# Designing an antibody Fv against a putative Pedobacter virulence factor

The target is a putative quorum-sensing-regulated virulence factor from Pedobacter, possibly a single domain of it.

Target sequence: MVEIITDASKMPFGQYKDYPMVNVPAEYLLFLHDNNRAGRVSDYITANMDVLIKEVKTGKNKRLSK

Starting Fv, with heavy (H:) and light (L:) chains each numbered sequentially and target residues left unprefixed: VH: QVQLVQSGAEVKKPGSSVKVSCKASGGIISRLSISWVRQAPGQGLEWMGWILSIFGMLNYAQKFQGRVIITADESSNTAYMELNSLKSEDTAVYYCAKHSGGYYYKSEDDYYGDFDIWGQGTMVTVSS VL: DIVLTQTPLSLPVSLGDQASISCRSSQSLLDDPDGLPLHWYLQKPGQSPKLLIYKASNRASGVPDRFSGSGSGTDFTLKISRVEAEDLGVYFCSQILDPKSITFGAGTKLELK

The predicted pose of the binder on its target:
Amino acid sequence: MVEIITDASKMPFGQYKDYPMVNVPAEYLLFLHDNNRAGRVSDYITANMDVLIKEVKTGKNKRLSK
Amino acid sequence: QVQLVQSGAEVKKPGSSVKVSCKASGGIISRLSISWVRQAPGQGLEWMGWILSIFGMLNYAQKFQGRVIITADESSNTAYMELNSLKSEDTAVYYCAKHSGGYYYKSEDDYYGDFDIWGQGTMVTVSS
Amino acid sequence: DIVLTQTPLSLPVSLGDQASISCRSSQSLLDDPDGLPLHWYLQKPGQSPKLLIYKASNRASGVPDRFSGSGSGTDFTLKISRVEAEDLGVYFCSQILDPKSITFGAGTKLELK
Repeated sequence: MVEIITDASKMPFGQYKDYPMVNVPAEYLLFLHDNNRAGRVSDYITANMDVLIKEVKTGKNKRLSK
Repeated sequence: QVQLVQSGAEVKKPGSSVKVSCKASGGIISRLSISWVRQAPGQGLEWMGWILSIFGMLNYAQKFQGRVIITADESSNTAYMELNSLKSEDTAVYYCAKHSGGYYYKSEDDYYGDFDIWGQGTMVTVSS
Repeated sequence: DIVLTQTPLSLPVSLGDQASISCRSSQSLLDDPDGLPLHWYLQKPGQSPKLLIYKASNRASGVPDRFSGSGSGTDFTLKISRVEAEDLGVYFCSQILDPKSITFGAGTKLELK
């Protein structure tokens, strides 16, 4: 059974491995998605797509404020 | 299938600017990941930057930061690369290239971020 | 930036030869769950580059099976089992590990002796 990745989960790979997901830069997450490299974090990205796009466009972490 | 058609060759003087266009067909420019890559005569490929405007993403290679401006215009379905303060060393063929896959509601199994579609190239000659 | 070092820079061959081209990355491309973000392109004279191999080892559509890619971490290889005339040109590797830095190797020119 695949564990559900949430804001509190640790990033499982890459340059932000072990960061809380809420602290992984949105631009990096969207890049992984765009390049089909999201792996286990794919569902997290798609579930948060709108807020991640807002973070990139504003330069501010929108997941902490919801 | 996406196709990328670039503007024609240009001859420029040192210190001037050039703006190369890359018109997309078979896809919507704001939903495509577009890189700009140049190649000086007899030389290798050099990545300049990329844009994916639906995500608000715009990245420049360090070497070109401050001299290059990459934009996308949805109404004309065209991406642009502008290079300022031209020098003779900027003489090159400039390519736009689409990253594979790469937009909001994708369905392709072969999306991997490689450059799968390339424009035909635009020769820019900088000479006095 | 991740530096990709290609060897050799020039590879003279006869038709029918096996050819082998190396691309070495200055840092590991491992720890990517969906494969290695290292890709190979062929640029024939007077043409735009064309994708040959994606994710180190997967042939792009329409690429003959005489082309194969392999490697891991920092060391990658493109092999052509039997060189044909249409294979002549310049081969580039590229890496796309990070969205802020995409780089190419310097190229390997495959040419007739």

All structures and binding changes here are computed predictions, not experimental observations.

## Trial 1: H:Ser33 to Lys, H:Lys106 to Asn

The trial puts lysine in place of H:Ser33, a CDR-H1 residue that hydrogen-bonds to Asp34, and asparagine in place of H:Lys106, which makes no lasting contact from CDR-H3. Predicted affinity decreases. The variant cannot be placed reliably; lysine complements Asp34 in charge but may be too long here. The starting design remains the baseline.

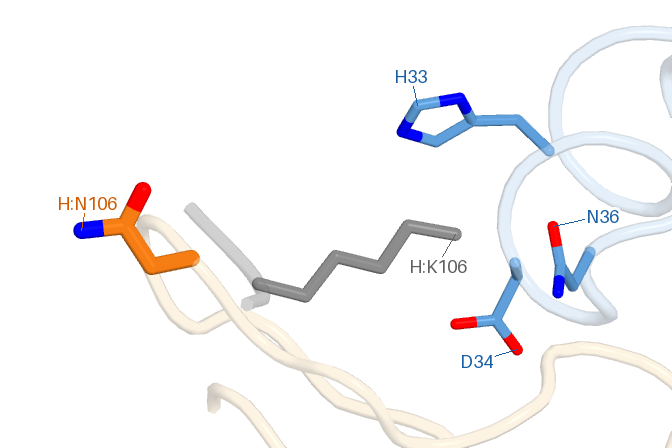
Asparagine (orange) in place of H:Lys106 (gray), overlaid on the earlier pose, with target His33, Asp34 and Asn36 (blue). The close-ups each come from a single predicted structure, whose polar contacts are dashed; only those that persist from model to model count as bonds in the text.

## Trial 2: H:Ser53 to Pro, H:Tyr111 to Glu

Proline goes in place of H:Ser53, which grazes Lys57 from CDR-H2, and glutamate in place of H:Tyr111, which brushes Asn35 and Asn36 from CDR-H3. Predicted affinity is essentially unchanged. Proline makes no stable contact, glutamate remains marginal, and H:Ser33 loses its bond to Asp34. Both positions seem peripheral in this pose, and neither mutation is kept.

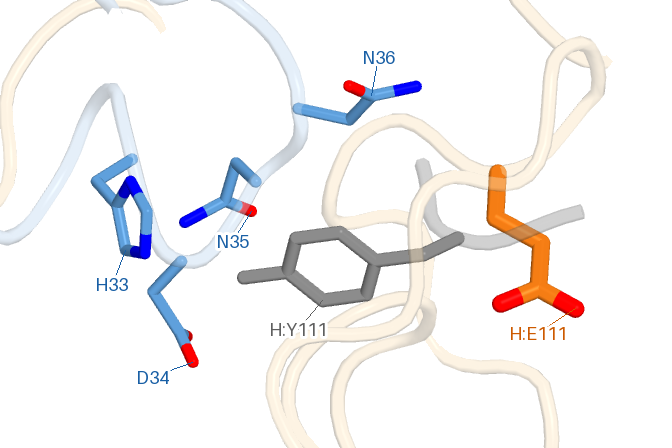
Glutamate in place of H:Tyr111, with target His33, Asp34, Asn35 and Asn36.

## Trial 3: H:Gly56 to Ile, L:Lys100 to Arg

Here we have isoleucine in place of H:Gly56, which skims Val56 and Lys57 from CDR-H2, and arginine in place of L:Lys100, the CDR-L3 salt-bridge partner of Glu27. The variant ranks lower, with an uncertain pose. Arginine preserves the charge, so I suspect the loss of glycine's backbone freedom, though neither mutation is isolated.

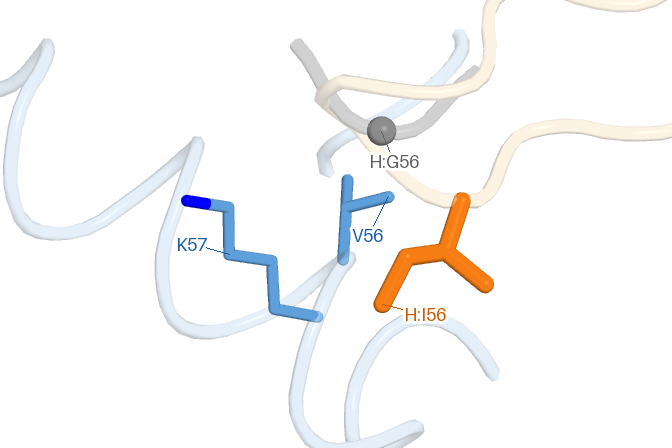
Isoleucine in place of H:Gly56, with target Val56 and Lys57.

## Trial 4: H:Gly56 to Ser, H:Tyr111 to Leu

Serine in place of H:Gly56 accompanies leucine in place of H:Tyr111; both original residues only skirt the target. The pair is predicted to impair binding, and no dependable complex emerges. Since H:111 seemed to tolerate glutamate, even a small side chain at H:56 may be unwelcome.

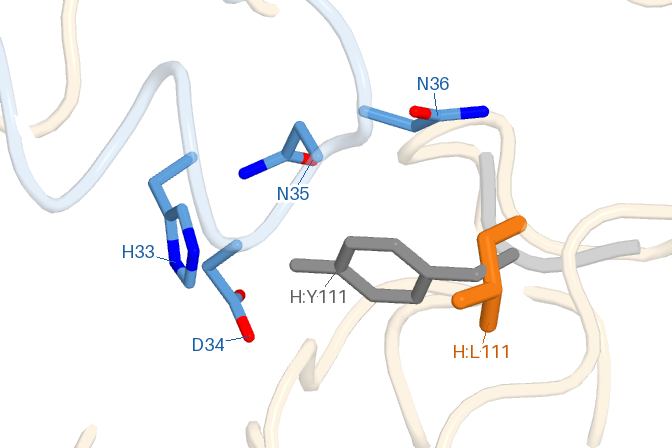
Leucine in place of H:Tyr111, with target His33, Asp34, Asn35 and Asn36.

## Trial 5: H:Trp50 to Arg, H:Met57 to Phe

In CDR-H2, arginine goes in place of H:Trp50, which lies against Phe31, and phenylalanine in place of H:Met57, which touches Glu27 and Phe31. This design is predicted to bind worse, and its orientation is unresolved. A charge beside Phe31 could be costly, as could a rigid ring where methionine flexes.

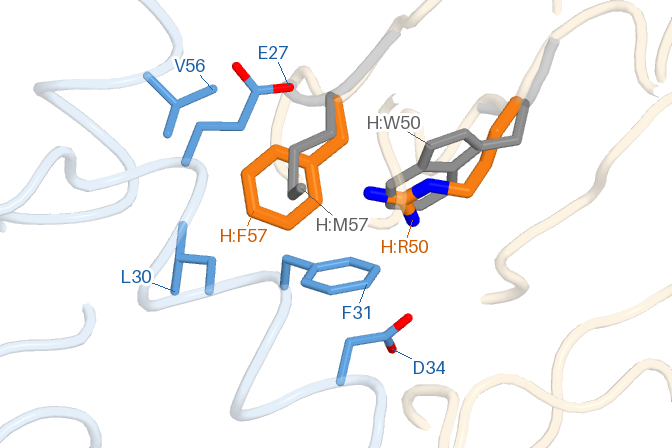
Arginine in place of H:Trp50 and phenylalanine in place of H:Met57, overlaid on the earlier pose, with target Glu27, Leu30, Phe31 and Asp34.

## Trial 6: H:His99 to Tyr, L:Ile102 to Phe

The mutations are tyrosine in place of H:His99 in CDR-H3 and phenylalanine in place of L:Ile102 in CDR-L3. Neither original residue consistently reaches the target. Predicted affinity increases sharply, and this becomes the baseline.

H:Tyr99 hydrogen-bonds to Asp34 and rests against it and Asn35. L:Phe102 meets Phe31, while L:Pro99 gains contact with Tyr28. The larger rings plausibly fill empty space, though this trial cannot divide the credit.

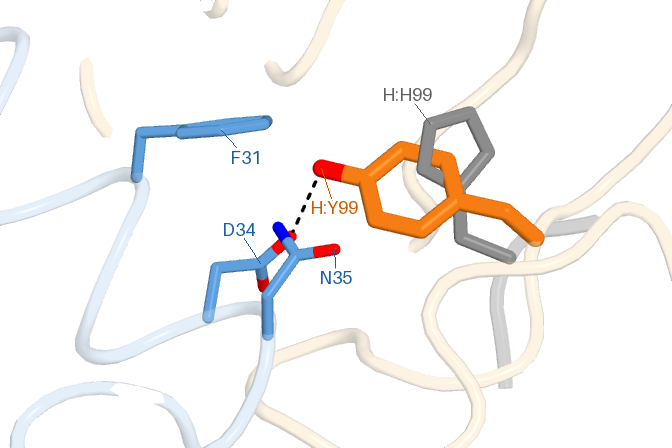
Tyrosine in place of H:His99, with target Phe31, Asp34 and Asn35.

## Trial 7: H:Ser53 to Pro, H:Tyr103 to Ser

Proline in place of H:Ser53, still grazing Lys57, now comes with serine in place of H:Tyr103. In this baseline, that CDR-H3 tyrosine contacts His33 and Met49, and its backbone bonds to Asp34. The variant ranks higher, and both mutations are carried forward.

Proline remains marginal and serine holds no contact, but H:Phe55 gains His33 and L:Lys55 bonds to the Asn36 backbone. Removing the tyrosine may let neighbours settle, or proline may steady CDR-H2.

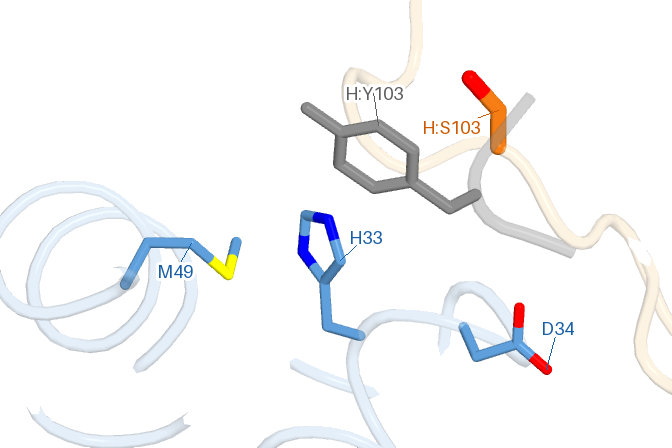
Serine in place of H:Tyr103, with target His33, Asp34 and Met49.

## Trial 8: H:Tyr104 to Phe, L:Leu97 to Pro

Phenylalanine goes in place of H:Tyr104, which brushes His33, and proline in place of L:Leu97, whose CDR-L3 backbone hydrogen-bonds to Arg37. Predicted affinity decreases steeply.

H:Phe104 has no lasting contact, and proline only skims Phe31 and Arg37, without the bond. L:Ile96 gains Phe31, but H:Trp50 loses it, and CDR-L1 contacts with Phe13 and Arg37 thin out. Proline probably distorts the backbone that receives Arg37.

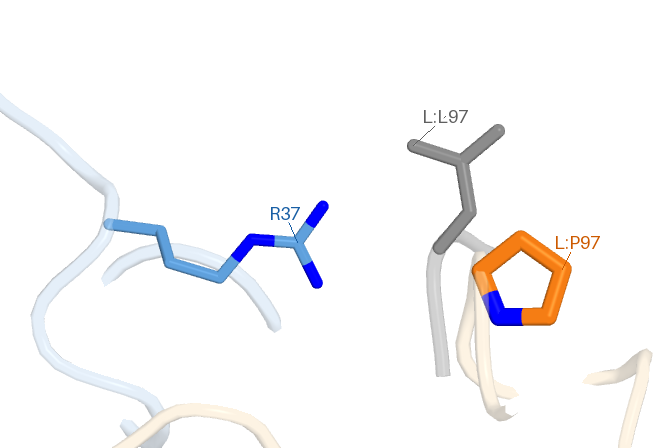
Proline in place of L:Leu97, with target Arg37.

## Trial 9: H:Ser103 to Tyr, L:Pro99 to Phe

Tyrosine returns in place of H:Ser103, currently out of contact, with phenylalanine in place of L:Pro99, which sits against Phe31. The design ranks far lower.

The tyrosine only grazes Asp34 and Met49. Phenylalanine spreads across Gln15, Glu27, Tyr28 and Phe31, yet hydrogen bonds from L:Asp98 to Gln15 and L:Asp34 to Gly39 disappear. Proline's control of loop shape may matter more than extra surface, although the tyrosine could share the blame.

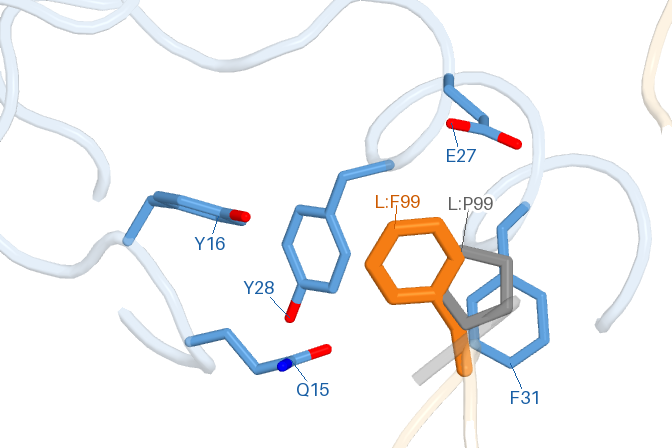
Phenylalanine in place of L:Pro99, with target Gln15, Tyr16, Glu27, Tyr28 and Phe31.

## Trial 10: L:Asp32 to Glu, L:Lys100 to Ala

This trial puts glutamate in place of L:Asp32, which pairs with Arg37 from CDR-L1, and alanine in place of L:Lys100, which pairs with Glu27. The mutations are predicted to impair binding.

Both salt bridges vanish, the likely cost. Alanine reaches nothing, while the longer acid lies against Phe13 and Gly39, and neighbouring L:Pro33 and L:Asp34 lose contacts.

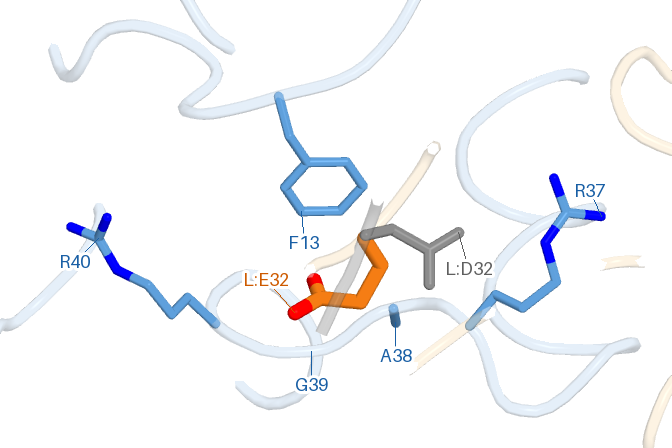
Glutamate in place of L:Asp32, with target Phe13, Arg37, Ala38, Gly39 and Arg40.

## Trial 11: L:Phe102 to Trp

The sole mutation is tryptophan in place of L:Phe102, which rests against Phe31. It is predicted to bind much worse. The indole hardly meets Phe31, and L:Asp98 loses its bond to Gln15. The space apparently suits a phenyl ring but not a bulkier one.

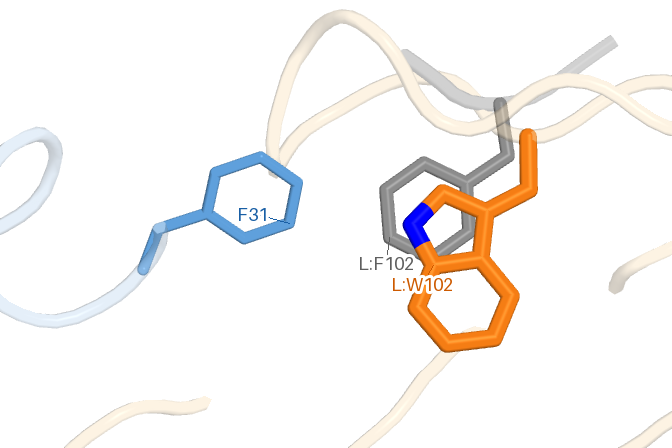
Tryptophan in place of L:Phe102, with target Phe31.

## Trial 12: H:Asn59 to Lys

Next comes lysine in place of H:Asn59, which hydrogen-bonds to Glu27 from CDR-H2. Predicted affinity decreases greatly.

Lysine does form a salt bridge with Glu27, but H:Trp50 leaves Phe31, H:Met57 leaves Leu30, and L:Lys55 releases Asn36. The longer side chain seems to buy its ion pair at the expense of hydrophobic packing.

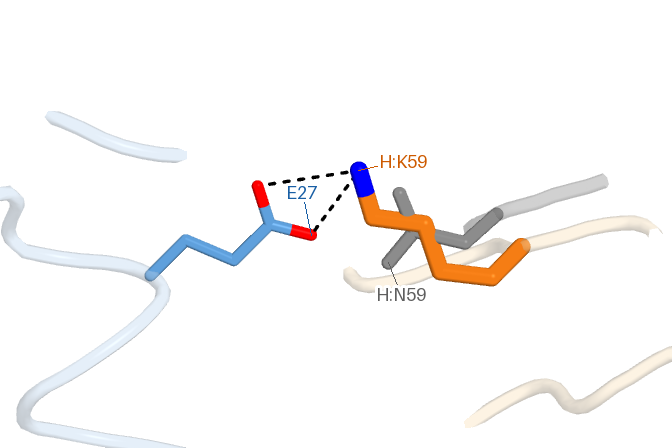
Lysine in place of H:Asn59, with target Glu27.

## Trial 13: H:Phe55 to Val, H:Met57 to Trp

Valine goes in place of H:Phe55, which nestles against Leu30, His33, Met49 and Ile53, and tryptophan in place of H:Met57, now against Glu27 and Leu30. The variant ranks much lower and has no trustworthy binding mode. Valine probably underfills this largely hydrophobic patch between helices, while tryptophan may crowd its edge.

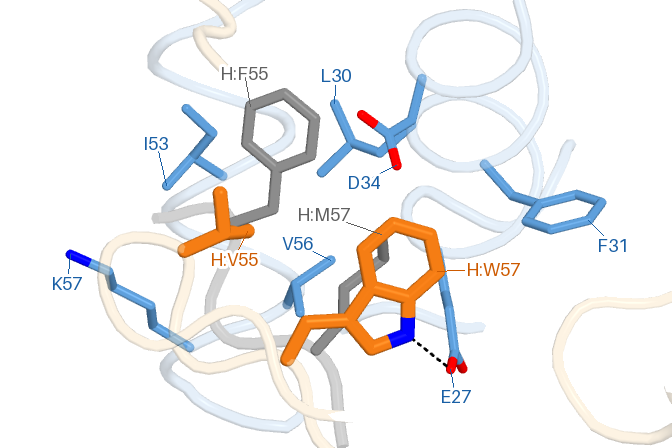
Valine in place of H:Phe55 and tryptophan in place of H:Met57, with target Glu27, Leu30, Phe31, Ile53 and Val56.

## Trial 14: L:Asp32 to Tyr

Tyrosine in place of L:Asp32 changes only this salt-bridge partner of Arg37. The mutation is predicted to impair binding. The ring lies against Phe13 and Arg37, but that packing apparently cannot repay the lost ion pair. As with glutamate, a larger residue touches Phe13 and forms no salt bridge.

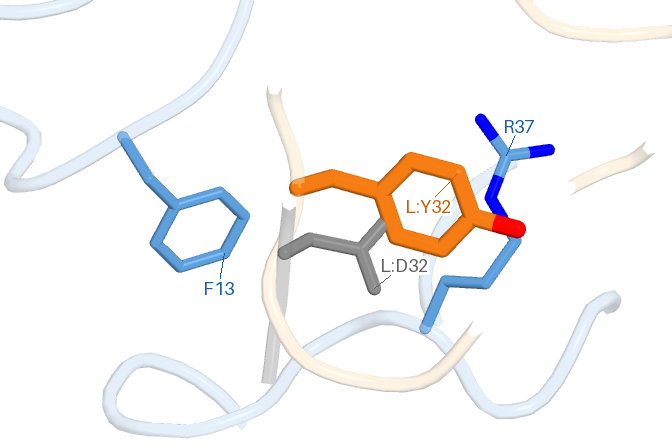
Tyrosine in place of L:Asp32, with target Phe13 and Arg37.

## Trial 15: H:Ile54 to Leu, L:Pro33 to Arg

We now have leucine in place of H:Ile54, at the fringe of Ile53 and Lys57, and arginine in place of L:Pro33, which contacts Phe13 and Gly39. Predicted affinity decreases substantially.

Both new residues keep the old partners, but L:Asp34 loses its Arg37 packing and Gly39 bond, and H:Leu52 leaves Asp34. Arginine may loosen CDR-L1 and bring unwelcome charge near Arg37; leucine's share is unknown.

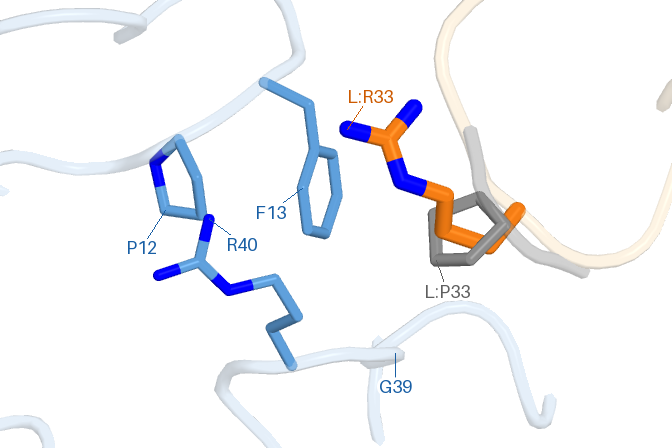
Arginine in place of L:Pro33, with target Pro12, Phe13, Gly39 and Arg40.

## Trial 16: H:Tyr99 to His

Histidine returns in place of H:Tyr99, which in the present baseline no longer holds the target. The reversion is predicted to improve binding and becomes the baseline.

Histidine makes no contact either, but the H:Ser103 backbone now bonds to Asp34, and H:Tyr111 settles against Asp34 and Asn35. Some packing by H:Leu52, L:Pro33 and L:Asp34 is lost. The smaller ring may let CDR-H3 seat better. This also suggests that L:Phe102 drove the gain in trial 6, although the background has since changed.

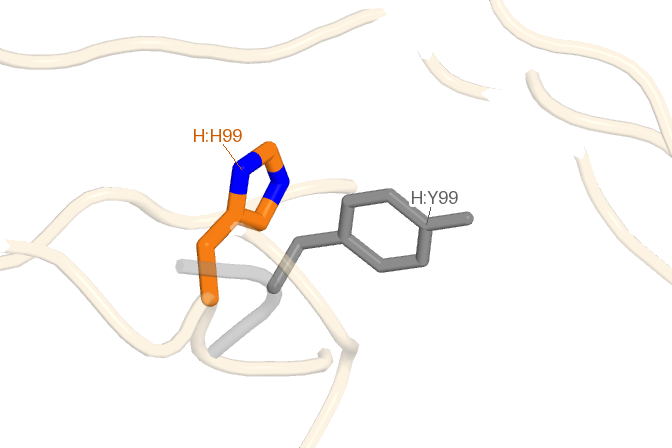
Histidine in place of H:Tyr99, with no target residue near enough to draw.

## Trial 17: L:Ile96 to Gly, L:Lys100 to Pro

Glycine goes in place of L:Ile96, whose backbone bonds to Arg37, and proline in place of L:Lys100, the partner of Glu27. The design is predicted to bind far worse, and its docking is uncertain. Proline cannot make the salt bridge, and either mutation could reshape CDR-L3.

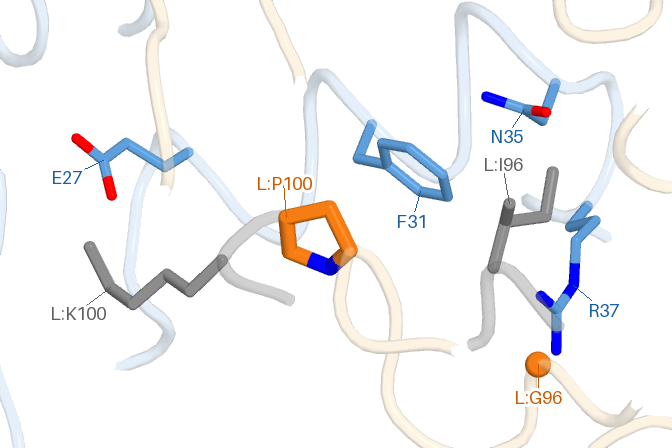
Glycine in place of L:Ile96 and proline in place of L:Lys100, with target Glu27, Phe31, Asn35 and Arg37.

## Trial 18: H:Pro53 to Thr, H:Met57 to Thr

Threonine goes in place of both H:Pro53, which grazes Lys57, and H:Met57, which contacts Glu27 and Leu30. The variant ranks far lower, with no convincing pose. Short, polar threonine probably cannot match methionine's reach, and CDR-H2 may lose rigidity.

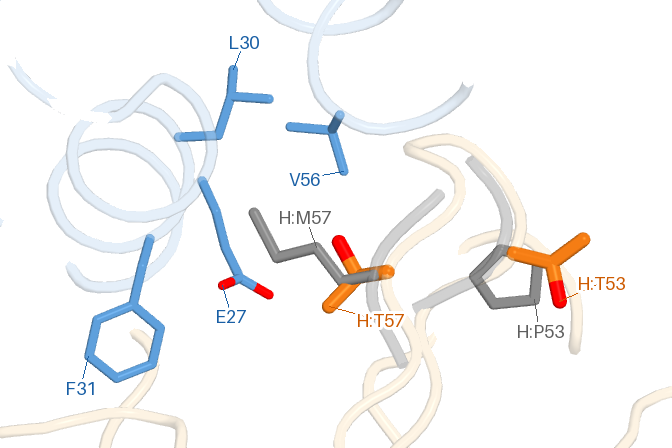
Threonine in place of H:Pro53 and H:Met57, overlaid on the earlier pose, with target Glu27, Leu30, Phe31 and Val56.

## The final design and what this target favors

The best design comes from trial 16 and carries H:Pro53, H:Ser103 and L:Phe102. It is predicted to bind far better than the start, with a confidently modelled interface.

Final sequence: VH: QVQLVQSGAEVKKPGSSVKVSCKASGGIISRLSISWVRQAPGQGLEWMGWILPIFGMLNYAQKFQGRVIITADESSNTAYMELNSLKSEDTAVYYCAKHSGGSYYKSEDDYYGDFDIWGQGTMVTVSS VL: DIVLTQTPLSLPVSLGDQASISCRSSQSLLDDPDGLPLHWYLQKPGQSPKLLIYKASNRASGVPDRFSGSGSGTDFTLKISRVEAEDLGVYFCSQILDPKSFTFGAGTKLELK

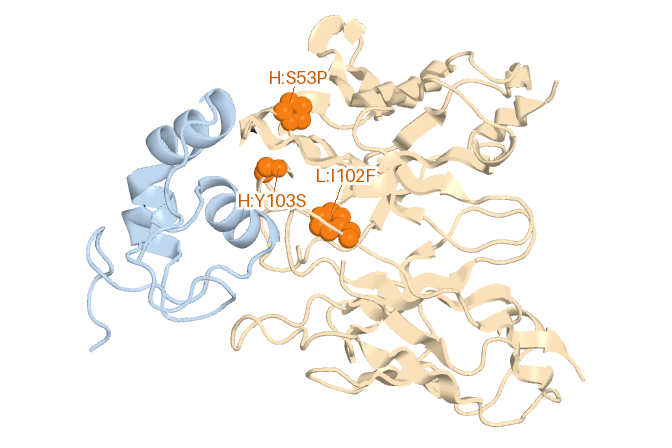
The final complex, with the target pale blue, the binder pale orange and side chains that differ from the start as orange spheres.

The predictions favor closely fitted hydrophobic residues on the target's helices: H:Trp50, L:Pro99 and L:Phe102 around Phe31, H:Phe55 against Leu30, Met49 and Ile53, and flexible H:Met57 beside Leu30.

Polar partners surround this core. Glu27 takes L:Lys100 and short, neutral H:Asn59. Arg37 takes the backbone of L:Ile96 and L:Leu97 and an aspartate-rich CDR-L1, where L:Asp31 makes the final salt bridge and L:Asp32 packs alongside. L:Asp98 bonds to Gln15. In CDR-H3, small H:Gly102 and H:Ser103 bond to Asp34, while H:Tyr111 through H:Gly113 cover Asn35 and Asn36.

Single mutations argue against tryptophan at L:102, lysine at H:59, tyrosine at L:32 and, in the later background, tyrosine at H:99. Paired mutations caution, less firmly, against replacing H:Gly56 or H:Met57 and against adding or removing prolines in the light-chain loops. An added contact tends not to pay in these predictions when it disturbs the existing fit.